A phenylalanine on a helix stands out in this site on a DUF1949 domain-containing protein from Pseudomonas aeruginosa. Its helical neighbors include alanines, a leucine and basic residues, while strands supply a glutamate and a tyrosine. The binder is a helical miniprotein of 93 residues. All structures here are models, and the effects on binding are computed estimates with no experimental test.

Target sequence: DVYKRQRFACAFADHALLKARSLALGASVAAEDYGADGVVLTLELPVARFEALQALLVDLSRGQVRLQRLDA

Starting binder sequence: GEEELLRLLFRLYQAFVDRNVERLIEEARRARRENPDAAPEPDELLDRLLAGLGRAFAEVVQEVRESDEPFSPEEIRQLLEERLREAMREALQ

Co-folded model of the target and the binder:
Amino acid sequence: DVYKRQRFACAFADHALLKARSLALGASVAAEDYGADGVVLTLELPVARFEALQALLVDLSRGQVRLQRLDA
Amino acid sequence: GEEELLRLLFRLYQAFVDRNVERLIEEARRARRENPDAAPEPDELLDRLLAGLGRAFAEVVQEVRESDEPFSPEEIRQLLEERLREAMREALQ
Repeated sequence: DVYKRQRFACAFADHALLKARSLALGASVAAEDYGADGVVLTLELPVARFEALQALLVDLSRGQVRLQRLDA
Repeated sequence: GEEELLRLLFRLYQAFVDRNVERLIEEARRARRENPDAAPEPDELLDRLLAGLGRAFAEVVQEVRESDEPFSPEEIRQLLEERLREAMREALQ
């Protein structure tokens, strides 16, 4: 499997749910940073799972959360 | 400062989720094996529970940030624990 780093930011209220669903789709957490308004997760995710996780994050966050690919 | 209290809140919240959520989901699965109508679907319960705990956590964060008087670490622990337990009970109803 080819893994790529991805990132998303979410509100505190959504964090536990979105993290759990990311892990269930095969992501692993590379970093987790919290700030004033929420949490930023950096994930390692198989390329084959990107669209499924993106759709799930968008659906569960009502459009507020999207994956961003990290090329470096 | 505020950043240190947020870090404490986040750690306590994650620990609470880790300690409690898996157990409750297994209890729901067990109840449903005996009677399919006894508890919600485990996946639905998990989503409801995590959303409720997340909302309670976010509310506590907001209260700490909006307070004119600083909270002590012990006050933070008591407040968060109380709100997370309440959210957990509500999700199970």

The binder's first helix places Arg7, Phe10 and Gln14 against the target's strands, around Glu32 and Tyr34. Its second helix runs along the target's helical face, from Arg21 past Phe12 to the loop at Ala36. Each variant mutates the reference, the best binder so far.

The first variant changes tyrosine 13 to tryptophan, glycine 54 to asparagine and arginine 55 to histidine, and is expected to be a much weaker binder. The original residues only graze the target around Phe12 and Ala13. Larger side chains at 13 and 54 may lack room, but the variant has no reliable bound model to check. The starting design remains the reference.

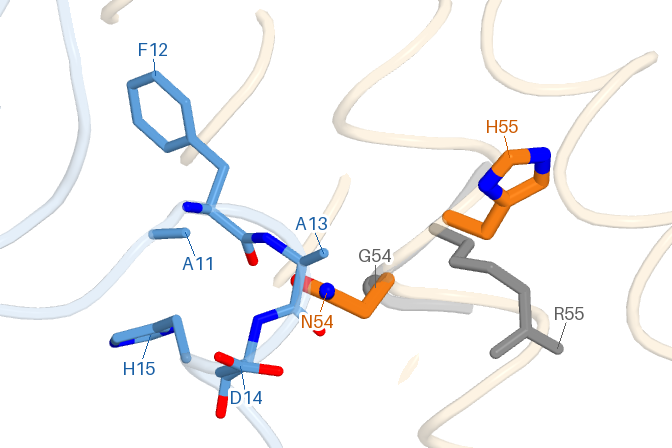
Glycine 54 to asparagine and arginine 55 to histidine, overlaid on the earlier pose near target Phe12 and Ala13, with old side chains gray, new ones orange and target residues blue. Each close-up shows one of several predicted models, with close polar atoms joined by dashes; some don't hold up in repeat predictions, and the text doesn't count them.

Mutating tyrosine 13 to tryptophan, glutamine 14 to methionine, aspartate 47 to asparagine and leucine 50 to glutamine also gives a much weaker predicted binder. In the reference, Gln14 hydrogen-bonds to target Glu32, Asp47 forms a salt bridge with target Arg21, and Leu50 rests on target Ala16 and Leu17. The replacements suit these partners less well chemically, though no convincing complex emerges to show which matters.

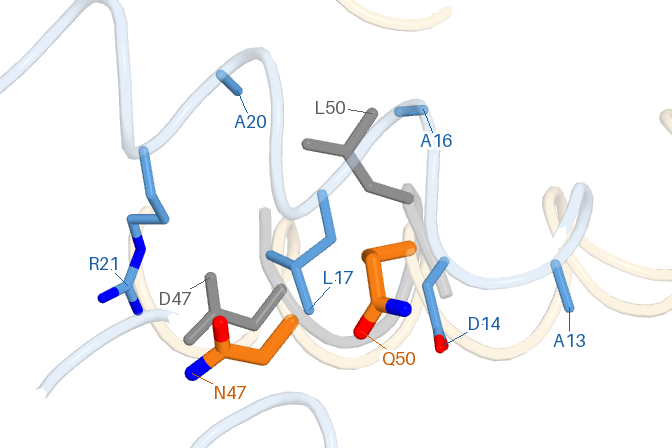
Leucine 50 to glutamine and aspartate 47 to asparagine, overlaid on the earlier pose beside target Ala16, Leu17 and Arg21.

With phenylalanine 10 to methionine, glutamate 22 to phenylalanine and glutamate 90 to arginine, the design is expected to be a stronger binder. Phe10 lies against target His15, Glu32, Tyr34 and Val39. Met10 trades Glu32 for Phe12, and the binder's Tyr13 settles onto target Ala16. A flexible, nonpolar chain plausibly fits better among these rings. Positions 22 and 90 make no lasting contact, but may contribute indirectly. This variant becomes the reference.

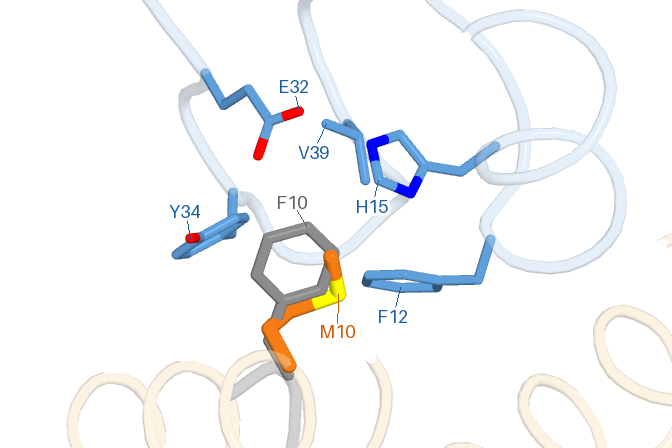
Phenylalanine 10 to methionine among target Phe12, His15, Glu32, Tyr34 and Val39.

Aspartate 47 to glutamine, arginine 55 to valine and phenylalanine 57 to isoleucine together yield a weaker expected binder. Neutral Gln47 loses the salt bridge to target Arg21 and only brushes Leu17. Ile57 scarcely reaches target Phe12, against which the phenylalanine packed, and the binder's Met10 slips off target Val39. Position 55 stays marginal, so losses of charge pairing and packing are the likelier causes.

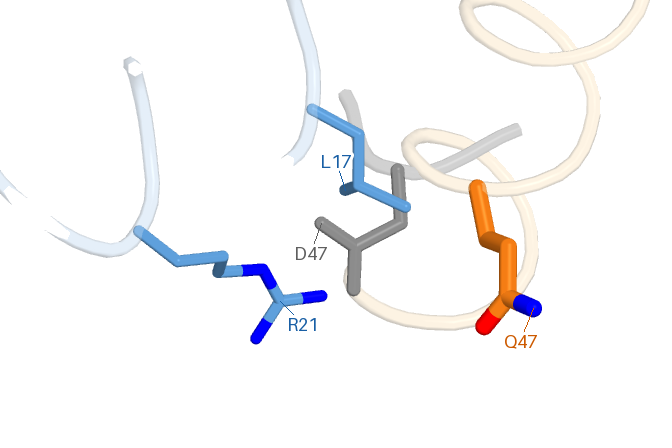
Aspartate 47 to glutamine beside target Leu17 and Arg21.

A variant combining glycine 54 to leucine, phenylalanine 57 to methionine and arginine 65 to leucine is expected to bind much more weakly. The model cannot place it with confidence. Leucine adds bulk where glycine passes close to target Phe12 and Ala13, methionine removes a ring from beside Phe12, and Leu65 cannot supply arginine's hydrogen bond to the target's Ala36 backbone. Any of these could be costly.

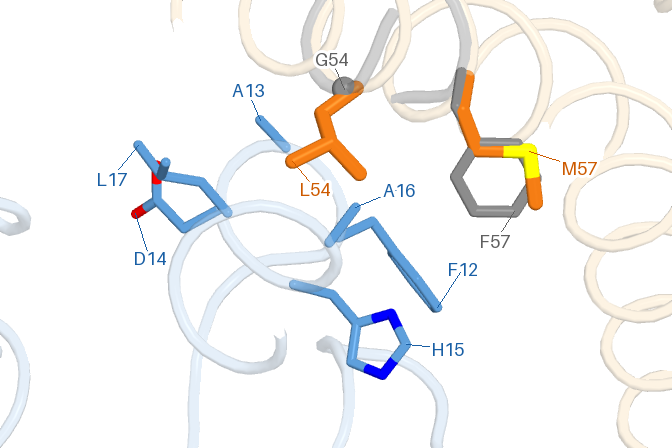
Glycine 54 to leucine and phenylalanine 57 to methionine, overlaid on the earlier pose near target Phe12 and Ala13.

Changing arginine 55 to methionine and arginine 65 to asparagine makes a weaker predicted binder. Position 55 skims target Ala13 as before. Arg65 both lies against target Ala36 and hydrogen-bonds to its backbone, whereas Asn65 hardly reaches it. The binder's Leu6 gains contact with target Phe12, apparently without making up the loss. Polarity alone seems insufficient at 65 when the side chain is short.

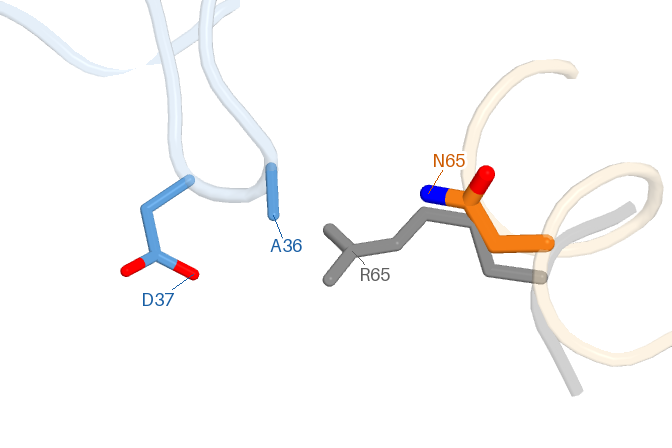
Arginine 65 to asparagine near target Ala36 and Asp37.

When arginine 7 to isoleucine, glutamine 14 to methionine, arginine 55 to leucine and alanine 58 to glycine are combined, a much weaker binder is expected. In this reference, only Ala58 among them packs firmly, against target Ala13. Glycine removes that methyl group and may loosen the helix, while the other mutations make polar positions greasy. With no dependable pose, the cause stays open.

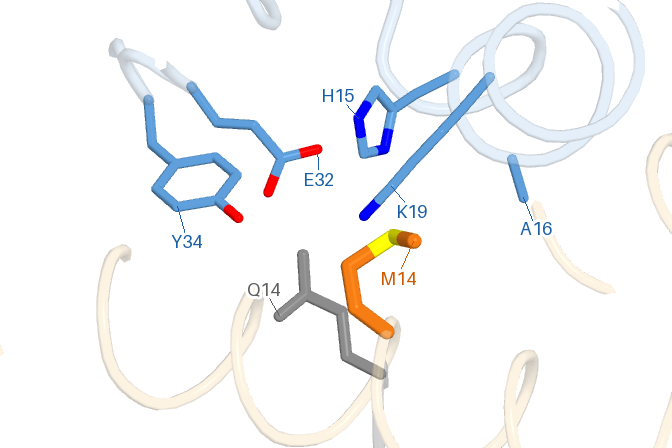
Glutamine 14 to methionine near target His15, Lys19 and Glu32.

The pairing of glycine 54 to arginine with arginine 55 to threonine is predicted to be a much weaker binder. Both original residues make only glancing contact near target Ala13, yet the variant finds no trustworthy placement. Every replacement of Gly54 has accompanied such a result, suggesting that close approach of the helices leaves little room for a side chain, although none is tested alone.

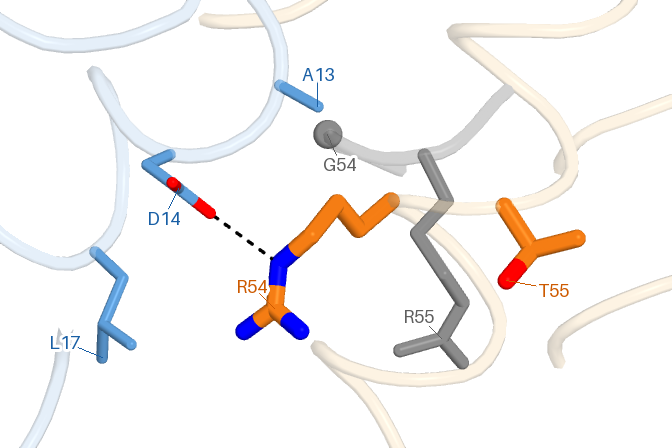
Glycine 54 to arginine and arginine 55 to threonine near target Ala13, Asp14 and Leu17.

Arginine 55 to glutamate with valine 61 to isoleucine produces a design expected to be a stronger binder. The contacts keep their pattern, with position 55 grazing target Ala13 and position 61 packing against target Phe12. Isoleucine may cover the ring more fully, or the charge reversal may help, and the two cannot be separated here. Both mutations enter the reference.

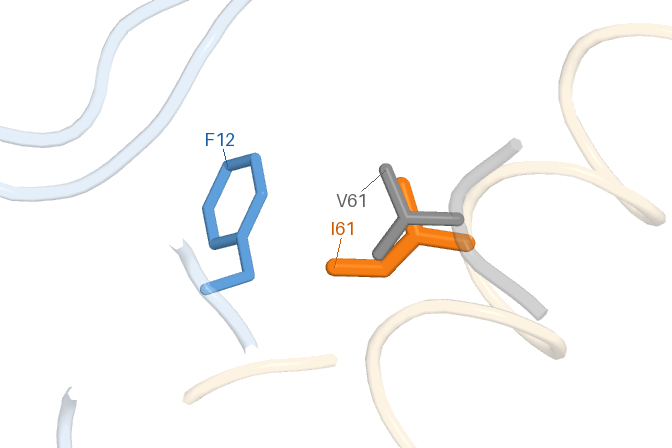
Valine 61 to isoleucine against target Phe12.

The next variant carries leucine 8 to phenylalanine, glutamate 26 to arginine, leucine 53 to asparagine and glutamate 66 to glycine, and its predicted binding is stronger. None of these positions holds a contact with the target before or after, so the interface offers no explanation. An effect on the binder's own fold or charge is possible. All are carried forward.

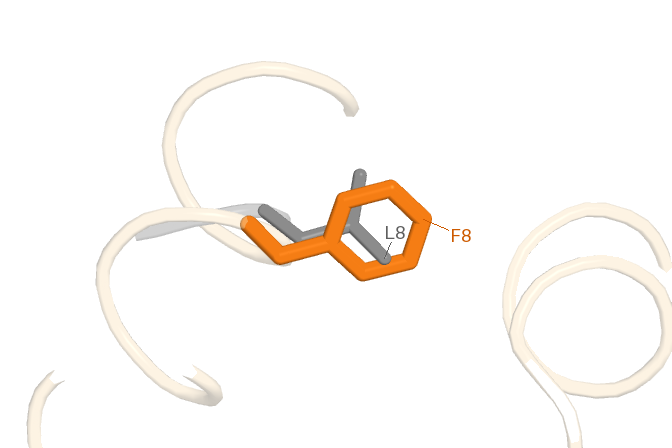
Leucine 8 to phenylalanine, with no target residue near enough to be drawn.

Mutation of arginine 7 to glutamine, glutamate 55 to asparagine and isoleucine 61 to threonine leads to a much weaker expected binder. In the reference, Arg7 lies against target Tyr34 and Ile61 against target Phe12. Shorter, neutral glutamine and smaller, polar threonine would probably cover those rings less well, though the variant's placement is too uncertain to confirm it.

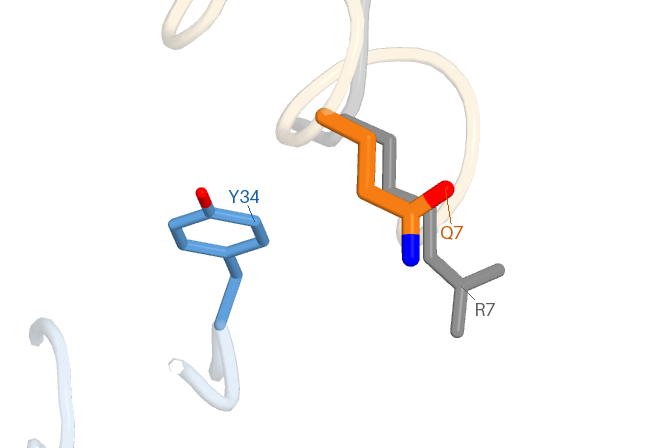
Arginine 7 to glutamine beside target Tyr34.

Introducing arginine 7 to tyrosine, glutamate 55 to tryptophan and phenylalanine 57 to tryptophan is likewise expected to make a much weaker binder. These positions face target Tyr34, Ala13 and Phe12, respectively. Aromatic partners might seem to suit a site with aromatic residues, but no credible complex results. The large, rigid rings may not fit where the existing side chains do.

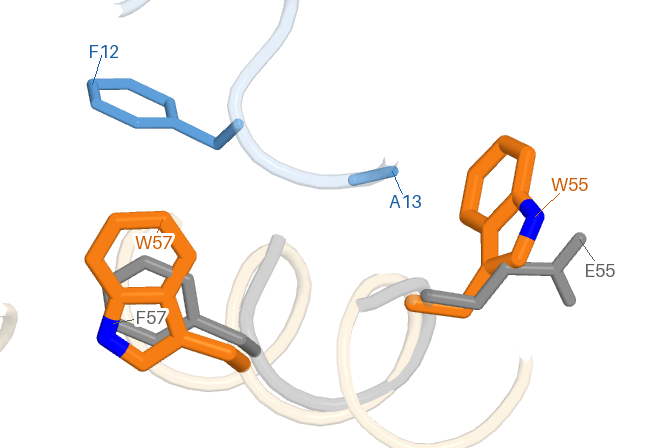
Phenylalanine 57 to tryptophan and glutamate 55 to tryptophan near target Phe12 and Ala13.

For phenylalanine 22 to leucine, glutamate 55 to aspartate, alanine 58 to glutamate and isoleucine 61 to threonine, the prediction is a much weaker binder. Glu58 adds contact with target Phe12 and a hydrogen bond to the target's Ala13 backbone. However, Thr61 leaves Phe12, and Leu22 loses a faint contact with target Ala20. Placing a charge against a nonpolar patch while giving up packing plausibly costs more than the hydrogen bond returns.

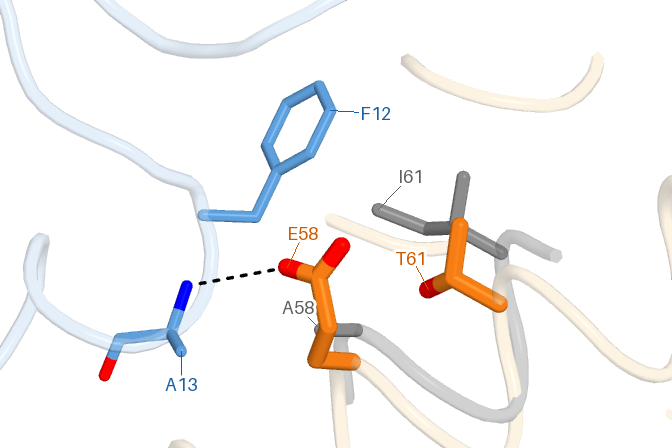
Alanine 58 to glutamate and isoleucine 61 to threonine beside target Phe12 and Ala13.

A design with tyrosine 13 to phenylalanine, leucine 50 to histidine and glutamate 55 to aspartate is expected to be a much weaker binder. No reliable pose is available to compare. Phe13 keeps the ring that meets target Ala16, whereas His50 puts a polar ring where leucine covers target Ala16 and Leu17. That mismatch is a reasonable suspect, though aspartate could also destabilize its helix.

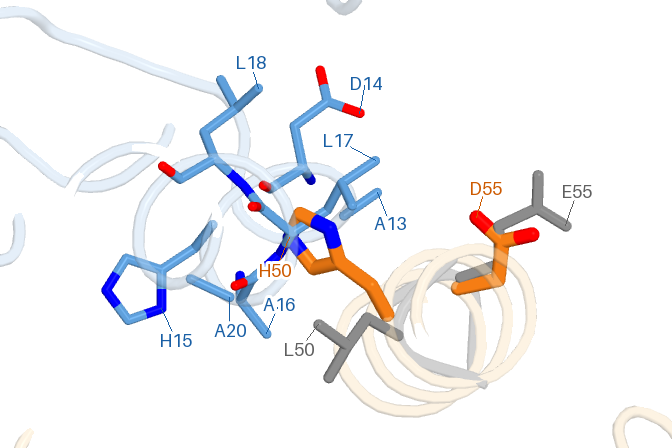
Leucine 50 to histidine and glutamate 55 to aspartate, overlaid on the earlier pose near target Ala13, Ala16 and Leu17.

Phenylalanine 22 to serine and leucine 50 to phenylalanine give a variant predicted to bind much more weakly. Phe50 keeps target Ala16 and Leu17 and extends to Ala20, but the binder's Asp47 comes off Leu17, and Ser22 no longer grazes Ala20. The larger ring may disturb its neighbors, or the loss of Phe22 may matter. Touching more of the target does not ensure a better fit.

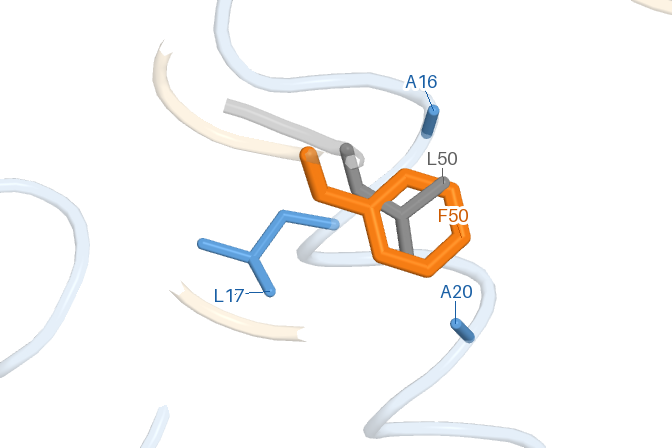
Leucine 50 to phenylalanine against target Ala16, Leu17 and Ala20.

Combining valine 17 to isoleucine, glutamate 41 to aspartate and leucine 46 to glutamine gives a stronger expected binder. Ile17 and Asp41 stay clear of the target, and Gln46 just brushes target Ala20. The binder's Phe22 now packs against that alanine, so the benefit may come from a small rearrangement at the edge of the interface. This variant is the new reference.

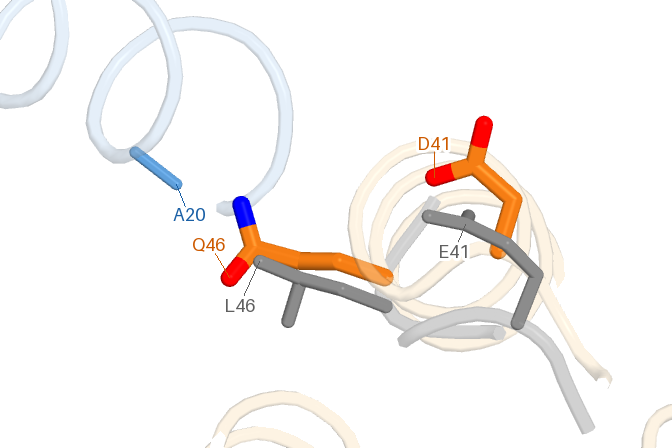
Leucine 46 to glutamine and glutamate 41 to aspartate, with target Ala20.

With tyrosine 13 to glycine, isoleucine 61 to valine and arginine 85 to phenylalanine, the design is expected to be about as strong a binder as the reference, which is retained. Gly13 gives up target Ala16 and the binder's Phe22 leaves target Ala20, while Phe85 makes no contact. Val61 still meets target Phe12, now joined by Ala58, and the binder's Leu6 reaches target Tyr34. Gains may offset losses, and neither Tyr13 nor the extra carbon of Ile61 appears indispensable.

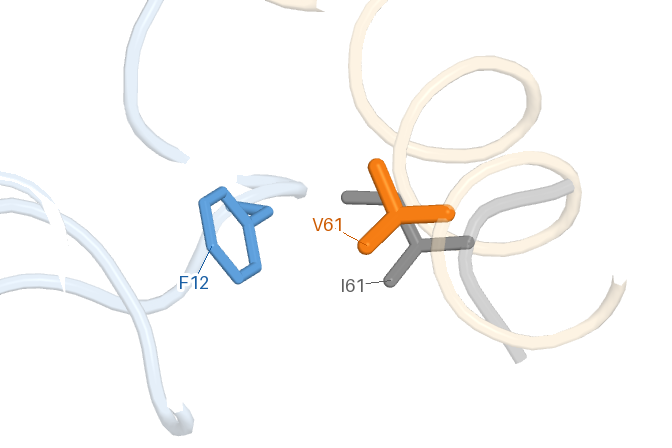
Isoleucine 61 to valine against target Phe12.

Together, glutamate 2 to alanine, methionine 10 to alanine, glutamine 14 to aspartate and arginine 65 to leucine make a weaker predicted binder. Ala10 keeps target Tyr34 but loses Phe12 and His15. Asp14 replaces a hydrogen bond to target Glu32 with a nearby like charge, and Leu65 loses target Ala36. The binder's Arg7 also leaves Tyr34, although its Leu6 picks up target Gly35. Position 2 makes no contact, so the losses elsewhere probably share the blame.

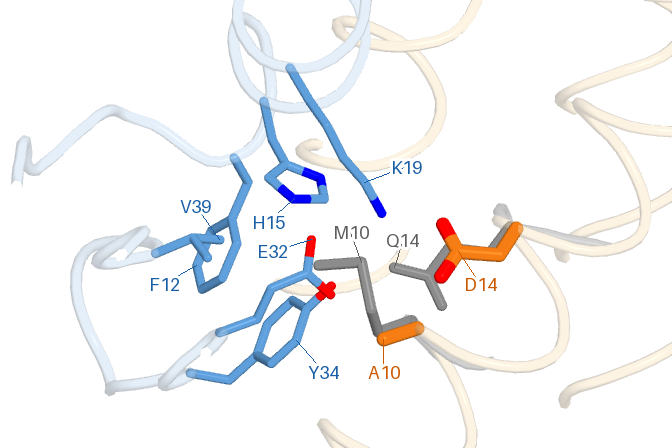
Methionine 10 to alanine and glutamine 14 to aspartate near target Phe12, His15, Glu32 and Tyr34.

Methionine 10 to tyrosine with aspartate 47 to asparagine is expected to give a much weaker binder. Tyr10 keeps target His15 and Tyr34 and hydrogen-bonds to Lys19 and Glu32, but loses Phe12. Asn47 exchanges the salt bridge with target Arg21 for a hydrogen bond and no longer packs against Leu17. The new hydrogen bonds, which must compete with water, seem not to repay the lost packing and charge pairing.

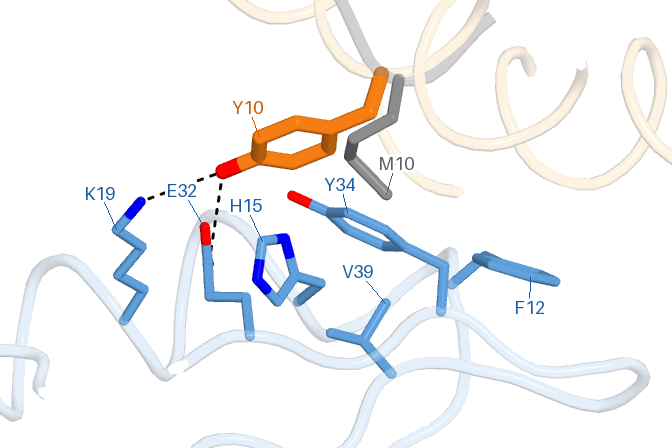
Methionine 10 to tyrosine among target Phe12, His15, Lys19, Glu32 and Tyr34.

The best design overall is the reference that acquired Ile17, Asp41 and Gln46. It also retains Phe8, Met10, Phe22, Arg26, Asn53, Glu55, Ile61, Gly66 and Arg90 from earlier variants. It is expected to be a much stronger binder than the starting design, and its interface is modeled with confidence.

Final binder sequence: GEEELLRFLMRLYQAFIDRNVFRLIREARRARRENPDAAPDPDELQDRLLAGNGEAFAEVIQEVRGSDEPFSPEEIRQLLEERLREAMRRALQ

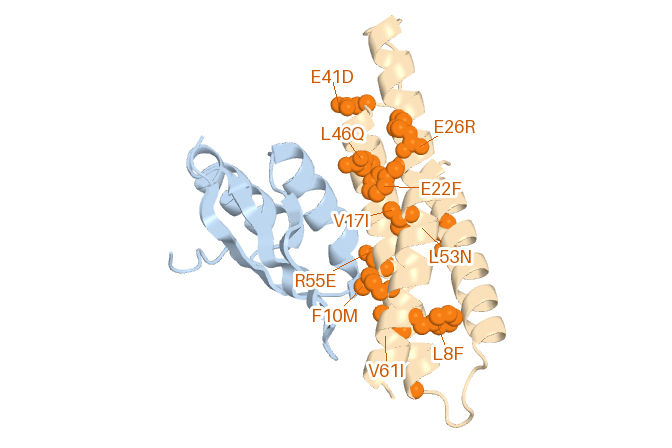
The whole final complex, with the target pale blue, the binder pale orange and side chains that differ from the start as orange spheres.

The predictions favor a nonpolar enclosure for target Phe12, built from the binder's Leu6, Met10, Phe57 and an isoleucine or valine at 61. Methionine at 10 also bridges to target His15 and Tyr34. Along the target helix, they favor glycine at binder position 54, alanine at 58 against Ala13, and leucine at 50 over Ala16 and Leu17. The binder's Phe22 and Tyr13 add peripheral packing that seems more negotiable. Around this core, the preferred polar pairings are binder Asp47 with target Arg21, Gln14 with target Glu32, Arg7 with target Tyr34, and the long Arg65 with the target's Ala36 backbone.

Since the mutations come in groups, these preferences are inferences. They argue against bulk at binder position 54, polar or oversized residues at 50, polar residues at 58 and 61, a neutral residue at 47, a negative charge facing target Glu32, and hydrogen bonds gained at the expense of packing on target Phe12.